Designing a minibinder against a Marivivens YjbF family lipoprotein

The starting design is a 69-residue helical minibinder that lays its second helix across strands and a loop of its target, a YjbF family lipoprotein from Marivivens.

Target sequence: MKLTKLAFAALAALAACGPMGENSGAGNFVKGVQGLASSLISGPAEPVEVAPLSREQLAATGVPMMVMVLPSRNATAAMAQISDAGGRKTWMSPDGISVTTQDGIVVATRGLGDDLMGADVDGVLSAIRNGGTVQRTHAFLSGEDQIIRPTLTCTYKKDADQTITILGQNIATTRMAEDCENAQIAFKNYYWLANSGEIVQTQQWISYGVGHLATQRP

Starting binder sequence: KKYNDLSEEEKKEVVEKKIKEYEELYNETKDKGDNRTPEEKVKLAMLRAIIVMYLLGIKPTENQEKYFQ

Folding the sequences together gives this model.
């Protein structure tokens, strides 16, 4: 009786105050999580099952999040954005792996061992959107701790039309295939474009030691 | 006892502590805005990622679960 009615009233009050009273990213996130945590602790209602966050709940926090999958490690993580400098964004996992993207294109990793140290991807976004051929430069550490910078010729073409599901929302996409090679390195990447031209999902090769990294953006 | 071996009630307690850590660091640094140190930014981001993984039901790997404690 008392716990059930008090828990519902407290939850309703917290929910009403949280979303309406805050528009900063970090402040909204803390208030949203506190409301959920208080509901779980109050305990007279069935504990809320851990359900996938909706796109709206993630947007209401105001904090950009990315989902990353590393198939070679059988790992999935939520990645929080720690910086954004002119569309160059760095994302961090709970265990300190970082991924840096330029418009969704991976340009660096840290903490994976055989990391992509950096990349020059000028013209790549336009080629993903429009097709064509461009050159990419990737930077790796050699076994002698020297940075090597192979240049790759990359060819882009539409591969499929697909509707994909991201965080419970169906999105119509065009999948673009990227085939990159030179004398020593060859790989294939995929980019899913929404109708706006935004990249909403990717599968991108990092290195031979890491393999591919997949991303979904909220 | 590893995070993945905890009961659901124990997992909630762990995440509540992470929320308190996040609140404390956020409040200590909120006046800095963009002038937070790299270390402060990384810690806030890692705490957010832990909390979001719990809320999304994403099971952490053995390497990740060390950071949930």
């Amino acid at each position: 009786m008392k716990l059930t009615k008090l828990a519902f009233a407290a939850l309703a009050a917290l929910a009403a105050c949280g979303p309406m009273g805050e528009n900063s990213g970090a402040g909204n996130f803390v208030k949203g999580v506190q409301g959920l945590a208080s509901s779980l602790i109050s305990g007279p209602a069935e504990p809320v099952e851990v359900a996938p966050l909706s796109r709206e709940q993630l947007a209401a926090t105001g904090v950009p999040m990315m989902v990353m999958v590393l198939p070679s490690r059988n790992a999935t993580a939520a990645m929080a954005q720690i910086s954004d400098a002119g569309g160059r964004k760095t994302w961090m996992s709970p265990d300190g792996i970082s991924v840096t993207t330029q418009d969704g294109i991976v340009v660096a990793t840290r903490g994976l061992g055989d990391d992509l140290m950096g990349a020059d991807v000028d013209g790549v976004l336009s080629a993903i959107r429009n097709g064509g051929t461009v050159q990419r430069t990737h930077a790796f550490l050699s076994g002698e701790d020297q940075i090597i910078r192979p240049t790759l010729t990359c060819t882009y073409k539409k591969d499929a039309d697909q509707t994909i599901t991201i965080l419970g929302q169906n999105i119509a996409t065009t999948r673009m295939a990227e085939d990159c090679e030179n004398a020593q390195i060859a790989f294939k990447n995929y980019y899913w474009l929404a109708n706006s031209g935004e990249i909403v999902q990717t599968q991108q090769w990092i290195s031979y030691g890491v393999g591919h990294l997949a991303t979904q953006r909220p | 006892k590893k995070y993945n071996d905890l009961s659901e009630e124990e997992k909630k307690e762990v995440v509540e502590k992470k929320i308190k850590e996040y609140e404390e660091l956020y409040n200590e640094t909120k006046d800095k805005g963009d002038n937070r140190t790299p270390e402060e930014k990384v810690k806030l981001a890692m705490l957010r990622a832990i909390i979001v993984m719990y809320l999304l039901g994403i099971k952490p790997t053995e390497n990740q679960e060390k950071y949930f404690q």

Along binder helix 2, Val42 and Ala45 rest on target Met92 and Ile82, respectively, while binder Met46, Ala49, Ile50 and Met53 gather around target Pro94. The following binder loop meets target Ala75 and Thr76, and helix 3 reaches target Pro94 and Asp95. Every structure and binding effect described here is computed rather than measured.

Each design makes one substitution in the best design so far and is compared with it. What happens when A45I puts a larger hydrophobic side chain in binder helix 2?

Result: Predicted binding is greatly reduced. Binder Ala45 sits against target Ile82, and with isoleucine there the binder has no reliable placement. The space probably suits a methyl group better than a branched side chain.

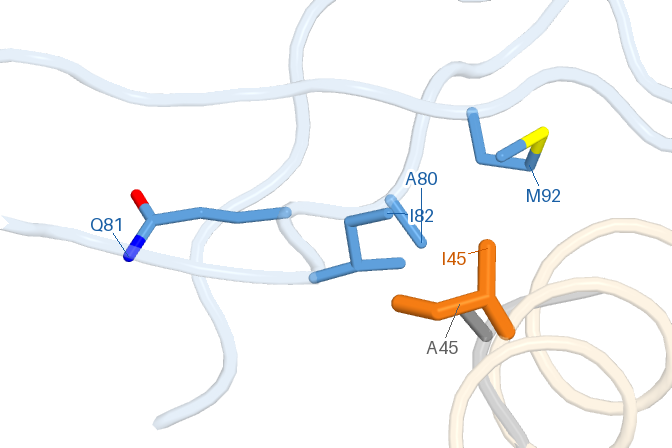
A45I laid onto the earlier pose, with the old side chain gray, the new one orange, and target Ala80, Gln81, Ile82 and Met92 blue. Here and below, any dashes link polar atoms that lie close in one sampled model; a bond that most other predictions lack is treated as absent in the text.

How does T61A, in the binder loop after helix 2, fare?

Result: It is predicted to be harmful. Binder Thr61 lies against target Ala75, whereas the alanine design has an uncertain pose. Threonine may both supply contact and help shape the loop through its hydroxyl.

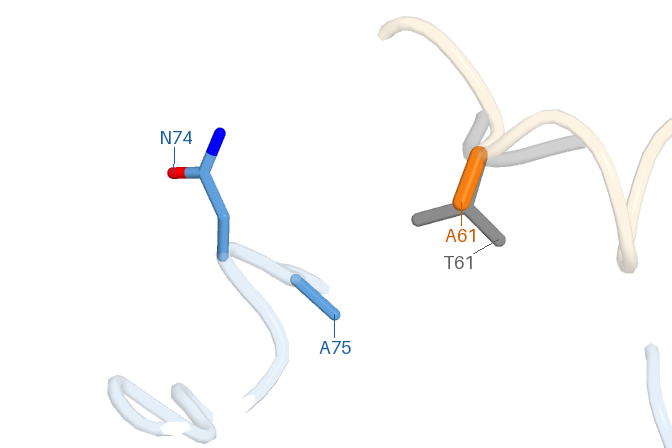
T61A laid onto the earlier pose, beside target Asn74 and Ala75.

What follows from exchanging one hydrophobic residue for another in helix 2, with M46I?

Result: Predicted affinity is lower. Binder Met46 leans on target Pro94, and the isoleucine design does not settle convincingly on the target. A flexible, unbranched chain may follow this target loop more easily.

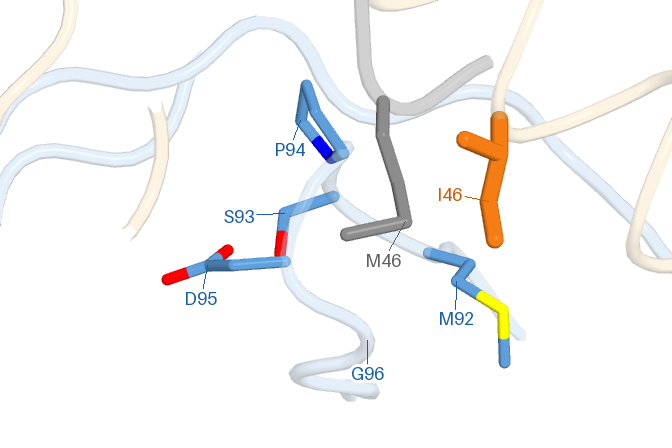
M46I with target Met92, Ser93, Pro94, Asp95 and Gly96.

What does E16V do by removing a charge from binder helix 1?

Result: It is expected to enhance affinity. Binder Glu16 has no consistent partner, but Val16 meets target Leu40 and Ile41 as the pose shifts. These nonpolar residues on a target helix plausibly suit valine better than a carboxylate, which prefers water. E16V is carried forward.

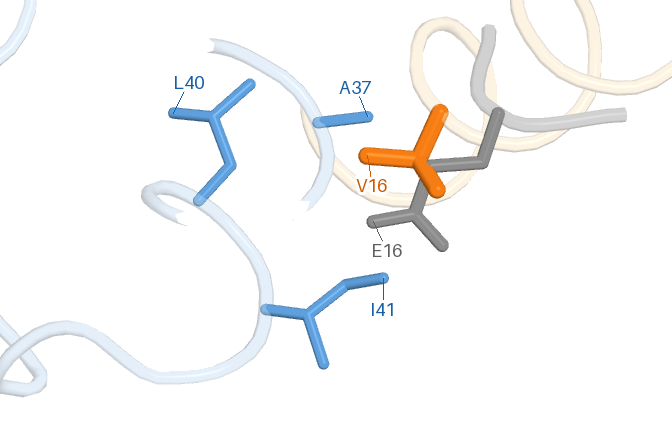
E16V with target Ala37, Leu40 and Ile41.

How does helix 2 respond to the aromatic ring introduced by L56F?

Result: Predicted affinity is much lower. Binder Leu56 touches target Leu53, and with phenylalanine no dependable arrangement emerges. The ring may be too broad or rigid for this leucine-to-leucine contact.

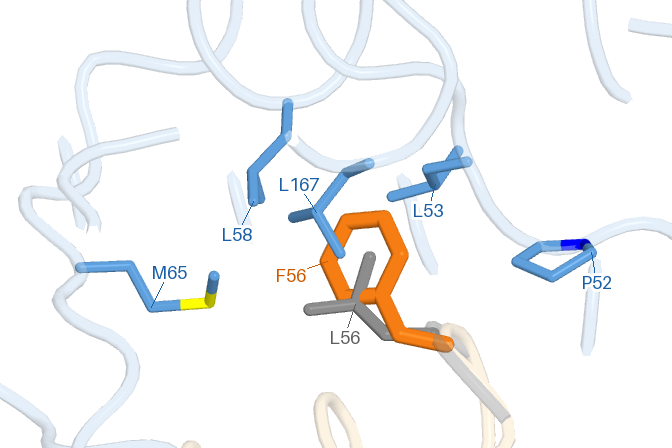
L56F with target Pro52, Leu53, Leu58, Met65 and Leu167.

What is the effect of Q64E, which turns an amide into an acid in binder helix 3?

Result: It is predicted to be very harmful. Binder Gln64 lies against target Asp95, and the glutamate design cannot be placed with confidence. Since the shape hardly changes, repulsion between two negative charges is a likely cause.

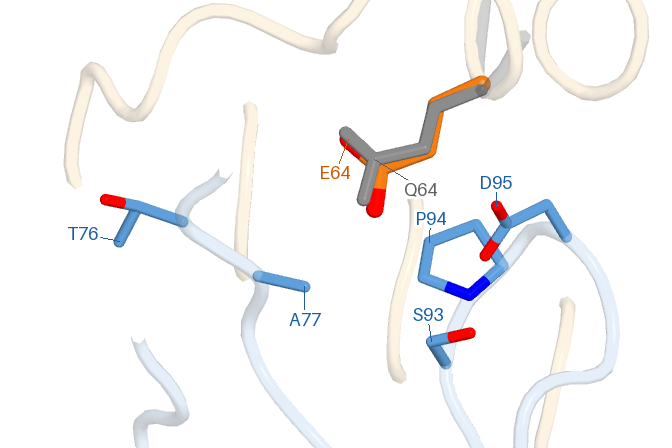
Q64E laid onto the earlier pose, near target Thr76, Pro94 and Asp95.

What if M46N puts a short polar side chain in helix 2?

Result: Predicted binding is reduced. Binder Met46 now rests on target Met92 and Pro94, whereas asparagine only grazes those two and target Ser93. Together with M46I, this suggests that the site favors methionine's long nonpolar reach.

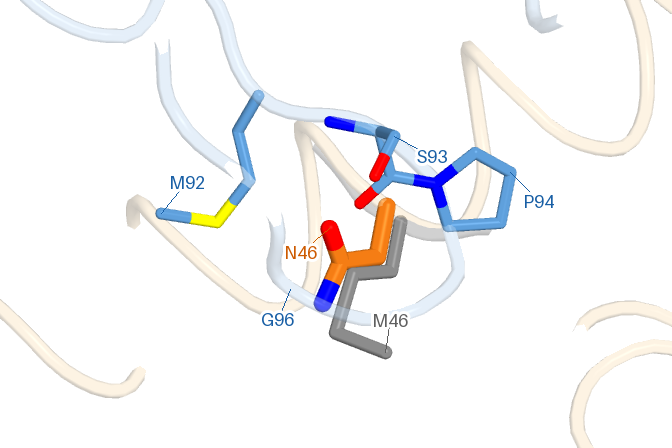
M46N with target Met92, Ser93, Pro94 and Gly96.

How does A45T, a modest increase in size in helix 2, turn out?

Result: It is expected to reduce affinity sharply. Binder Ala45 fits against target Ile82, but threonine leaves the pose in doubt. Threonine and isoleucine both branch next to the backbone, so crowding or a less stable helix could explain both results.

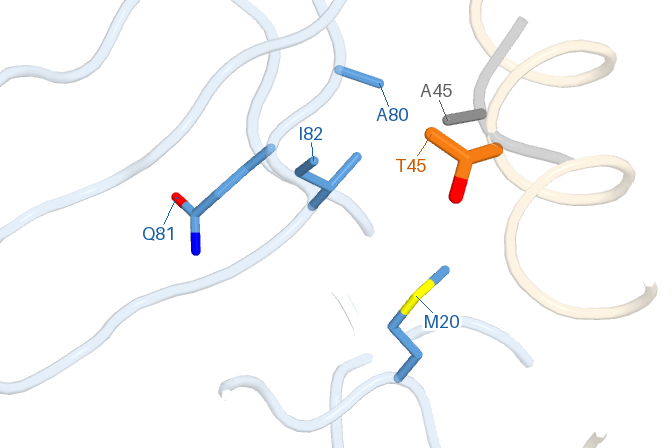
A45T with target Met20, Ala80, Gln81 and Ile82.

What comes of trading a positive charge for an aromatic ring in helix 2, with R48Y?

Result: Predicted binding is strongly reduced. Binder Arg48 contacts target Phe29 and Val63 and hydrogen-bonds to the backbone of target Gln81. The tyrosine design has no trustworthy pose, perhaps because a rigid ring cannot reproduce that combination.

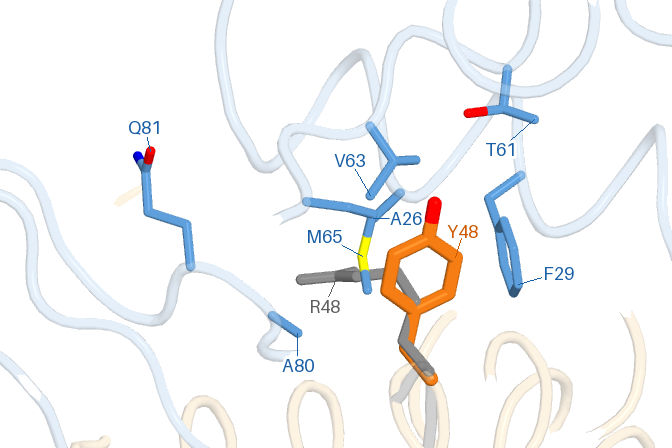
R48Y laid onto the earlier pose, near target Phe29, Val63 and Gln81.

What happens when E23M replaces an acid in helix 1 with a flexible nonpolar chain?

Result: Predicted binding is improved. Both the old and new side chains touch target Gln34, while elsewhere binder Ile58 gains contact with target Val67. Methionine may be easier to bury, though the unchanged local partner leaves the cause unclear. E23M joins E16V in the best design so far.

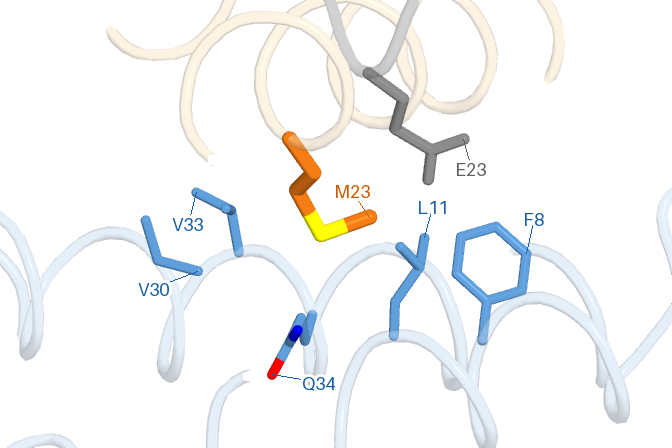
E23M with target Phe8, Leu11, Val30, Val33 and Gln34.

What does V52G do by removing a side chain from helix 2?

Result: It is predicted to be helpful. Binder Val52 contacts target Phe29, Leu58, Met65 and Ala78, while glycine only skims the last two. Elsewhere, binder Ala45 gains target Met92, and binder Met46 gains target Asp95 and Gly96. Binder Arg48 and Phe68 lose target Val63 and Pro94, respectively, and the backbone of binder Leu56 loses a hydrogen bond to target Arg55.

Glycine usually destabilizes a helix, and this exchange of contacts does not clearly explain the gain. Less bulk may let helix 2 seat differently. V52G is kept alongside E16V and E23M.

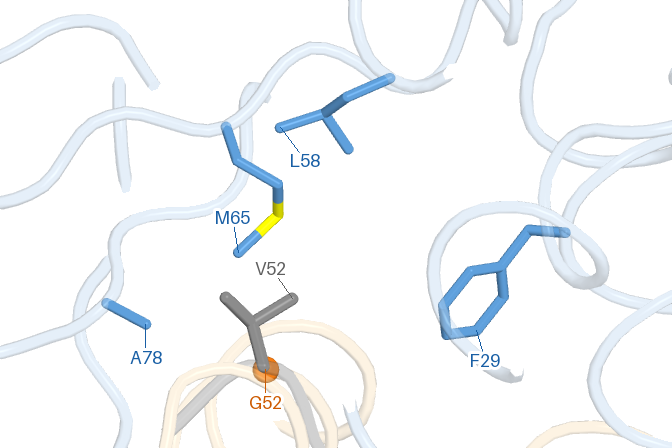
V52G with target Phe29, Leu58, Met65 and Ala78.

In this new background, how does V16E, restoring the original helix 1 residue, fare?

Result: Predicted affinity is far lower. Binder Val16 nestles against target Ala37, Leu40 and Ile41, while glutamate holds no lasting contact. The pose shifts, binder Lys12 loses target Leu40, and binder Ile19 loses target Val33 and Leu36. Binder Met46 and Arg48 regain target Pro94 and Val63, respectively, without making up the difference. Valine appears to anchor this stretch of helix 1, and it stays.

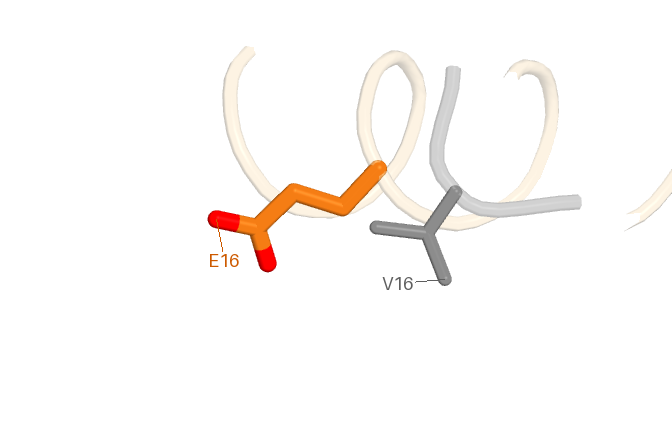
V16E with the old binder laid onto the new pose and no target residue near enough to draw.

What follows when R48E reverses a charge in helix 2?

Result: The substitution is expected to reduce affinity greatly. Binder Arg48 still contacts target Phe29 and bonds to the backbone of target Gln81, whereas the glutamate design's position is unresolved. Glutamate is shorter and cannot donate that hydrogen bond. As with R48Y, the loss of a long, flexible donor may be responsible.

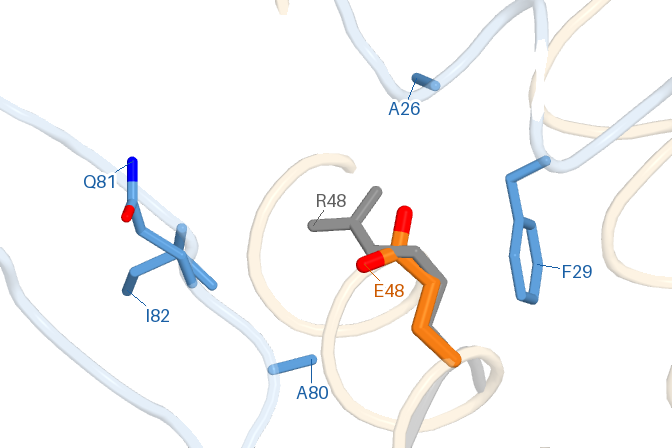
R48E laid onto the earlier pose, near target Phe29, Gln81 and Ile82.

How does K12W, placing a large ring system in helix 1, affect the design?

Result: Predicted binding is reduced. Binder Lys12 touches target Leu40. Tryptophan keeps that partner and adds target Leu36 and Val50, but binder Val16 loses target Ile41. The added contacts may come at the expense of a better fit next door.

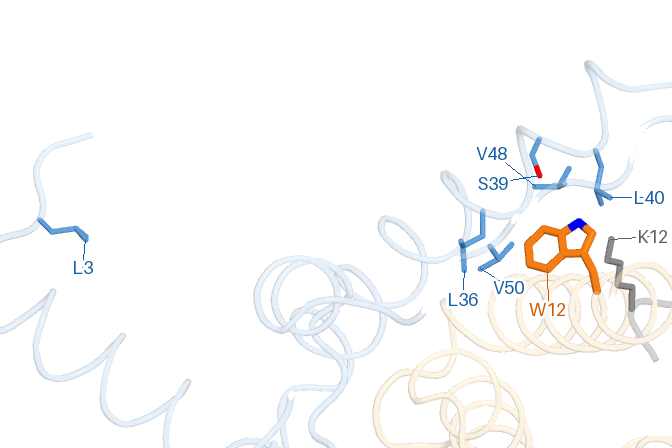
K12W with target Leu36, Ser39, Leu40 and Val50.

What does Y54Q do by exchanging a ring for an amide in helix 2?

Result: It is predicted to be highly harmful. Binder Tyr54 only brushes target Ala7, glutamine finds no stable partner, and binder Tyr26 loses target Ala26. These small changes hardly explain so large an effect. Tyr54 might support the binder's own fold.

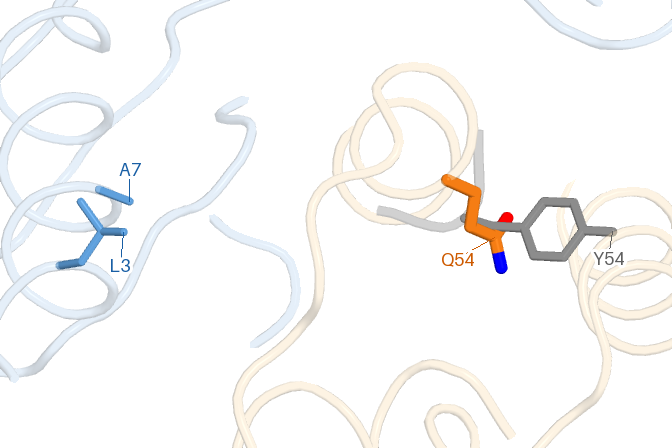
Y54Q with target Leu3 and Ala7.

What about K41R, which swaps one basic residue for another in helix 2?

Result: Predicted binding is essentially unchanged. Lysine and arginine each make only glancing contact with target Ile82, as might be expected at the rim of an interface. A new backbone hydrogen bond between binder Leu55 and target Leu53 brings no evident benefit, and the substitution is not kept.

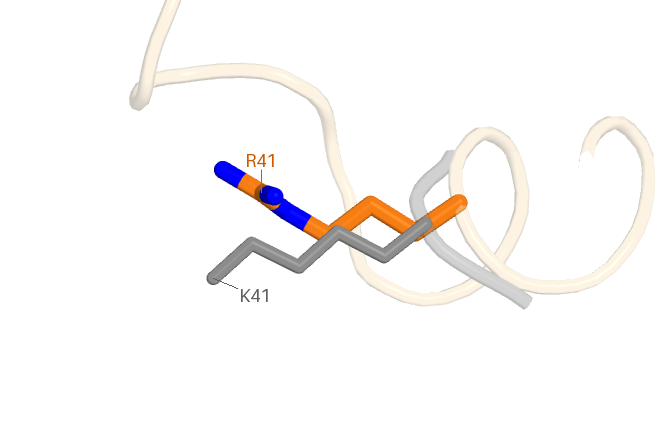
K41R, with no target residue near enough to draw.

How does M53L, a shorter and branched hydrophobic residue in helix 2, perform?

Result: Predicted affinity is much lower. Binder Met53 spans target Ala77, Ala78 and Pro94, and the leucine design lacks a well-defined pose. Bridging that strand and loop probably takes methionine's length and flexibility.

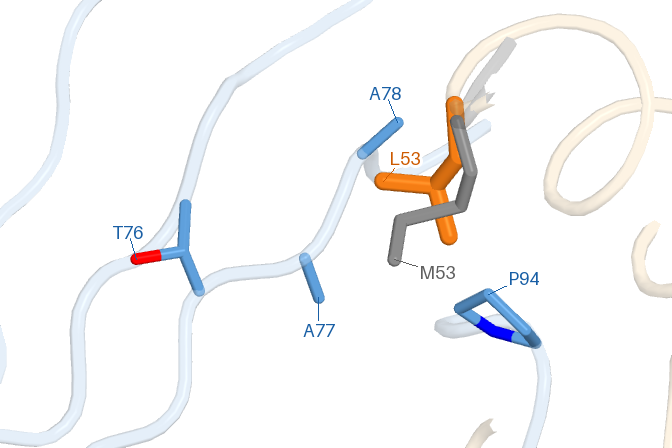
M53L laid onto the earlier pose, near target Thr76, Ala77, Ala78 and Pro94.

What happens when K12F puts a phenyl ring in helix 1?

Result: It is expected to reduce affinity. Binder Lys12 reaches target Leu40, but phenylalanine keeps no regular contact. The pose shifts, binder Val16 loses target Leu40 and Ile41, and binder Ile19 loses target Leu36. Both aromatic replacements thus seem to disturb the packing around binder Val16.

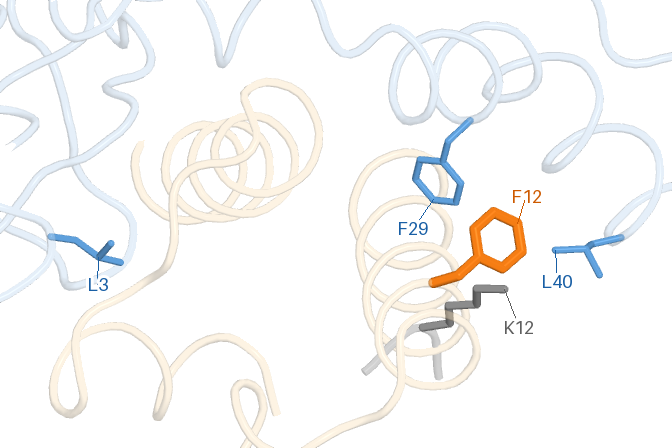
K12F with target Leu3, Phe29 and Leu40.

The best design overall is E16V+E23M+V52G. Its predicted binding is greatly improved over the start, and its interface is modelled with confidence.

Final binder sequence: KKYNDLSEEEKKEVVVKKIKEYMELYNETKDKGDNRTPEEKVKLAMLRAIIGMYLLGIKPTENQEKYFQ

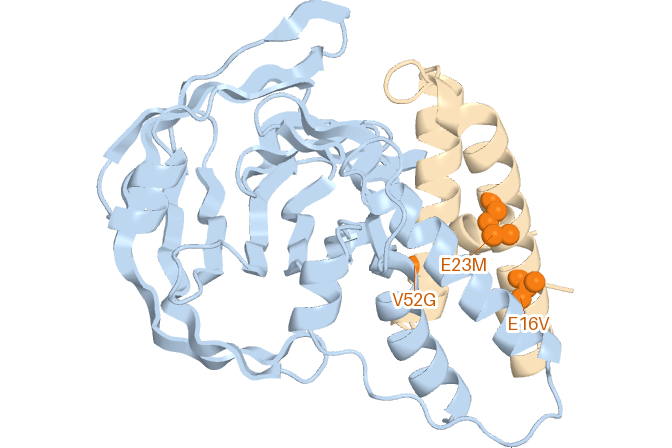
The whole final complex, with the target pale blue, the binder pale orange and the E16V+E23M+V52G positions as orange spheres.

The predictions favor a binder that covers two largely nonpolar surfaces. Against the target helix running through Phe29 to Ile41, they favor a compact hydrophobic residue at binder position 16, methionine over glutamate at 23, and lysine over an aromatic ring at 12. Binder Ile19, Tyr22 and Tyr26 extend this face, though no substitution tests them.

Against the target's strands and its Pro94 loop, the predictions favor small residues at binder positions 45 and 52, flexible methionines at 46 and 53, and an arginine at 48 that reaches the backbone of target Gln81. They also favor a neutral binder Gln64, which in the final design lies beside target Asp95 and hydrogen-bonds to the backbone of target Thr76, and they favor retaining binder Tyr54, Leu56 and Thr61. The binder changes they advise against are acids at 16, 48 or 64, branched side chains at 45, 46 or 53, short or polar replacements for Met46 and Tyr54, and aromatic rings at 12, 48 or 56.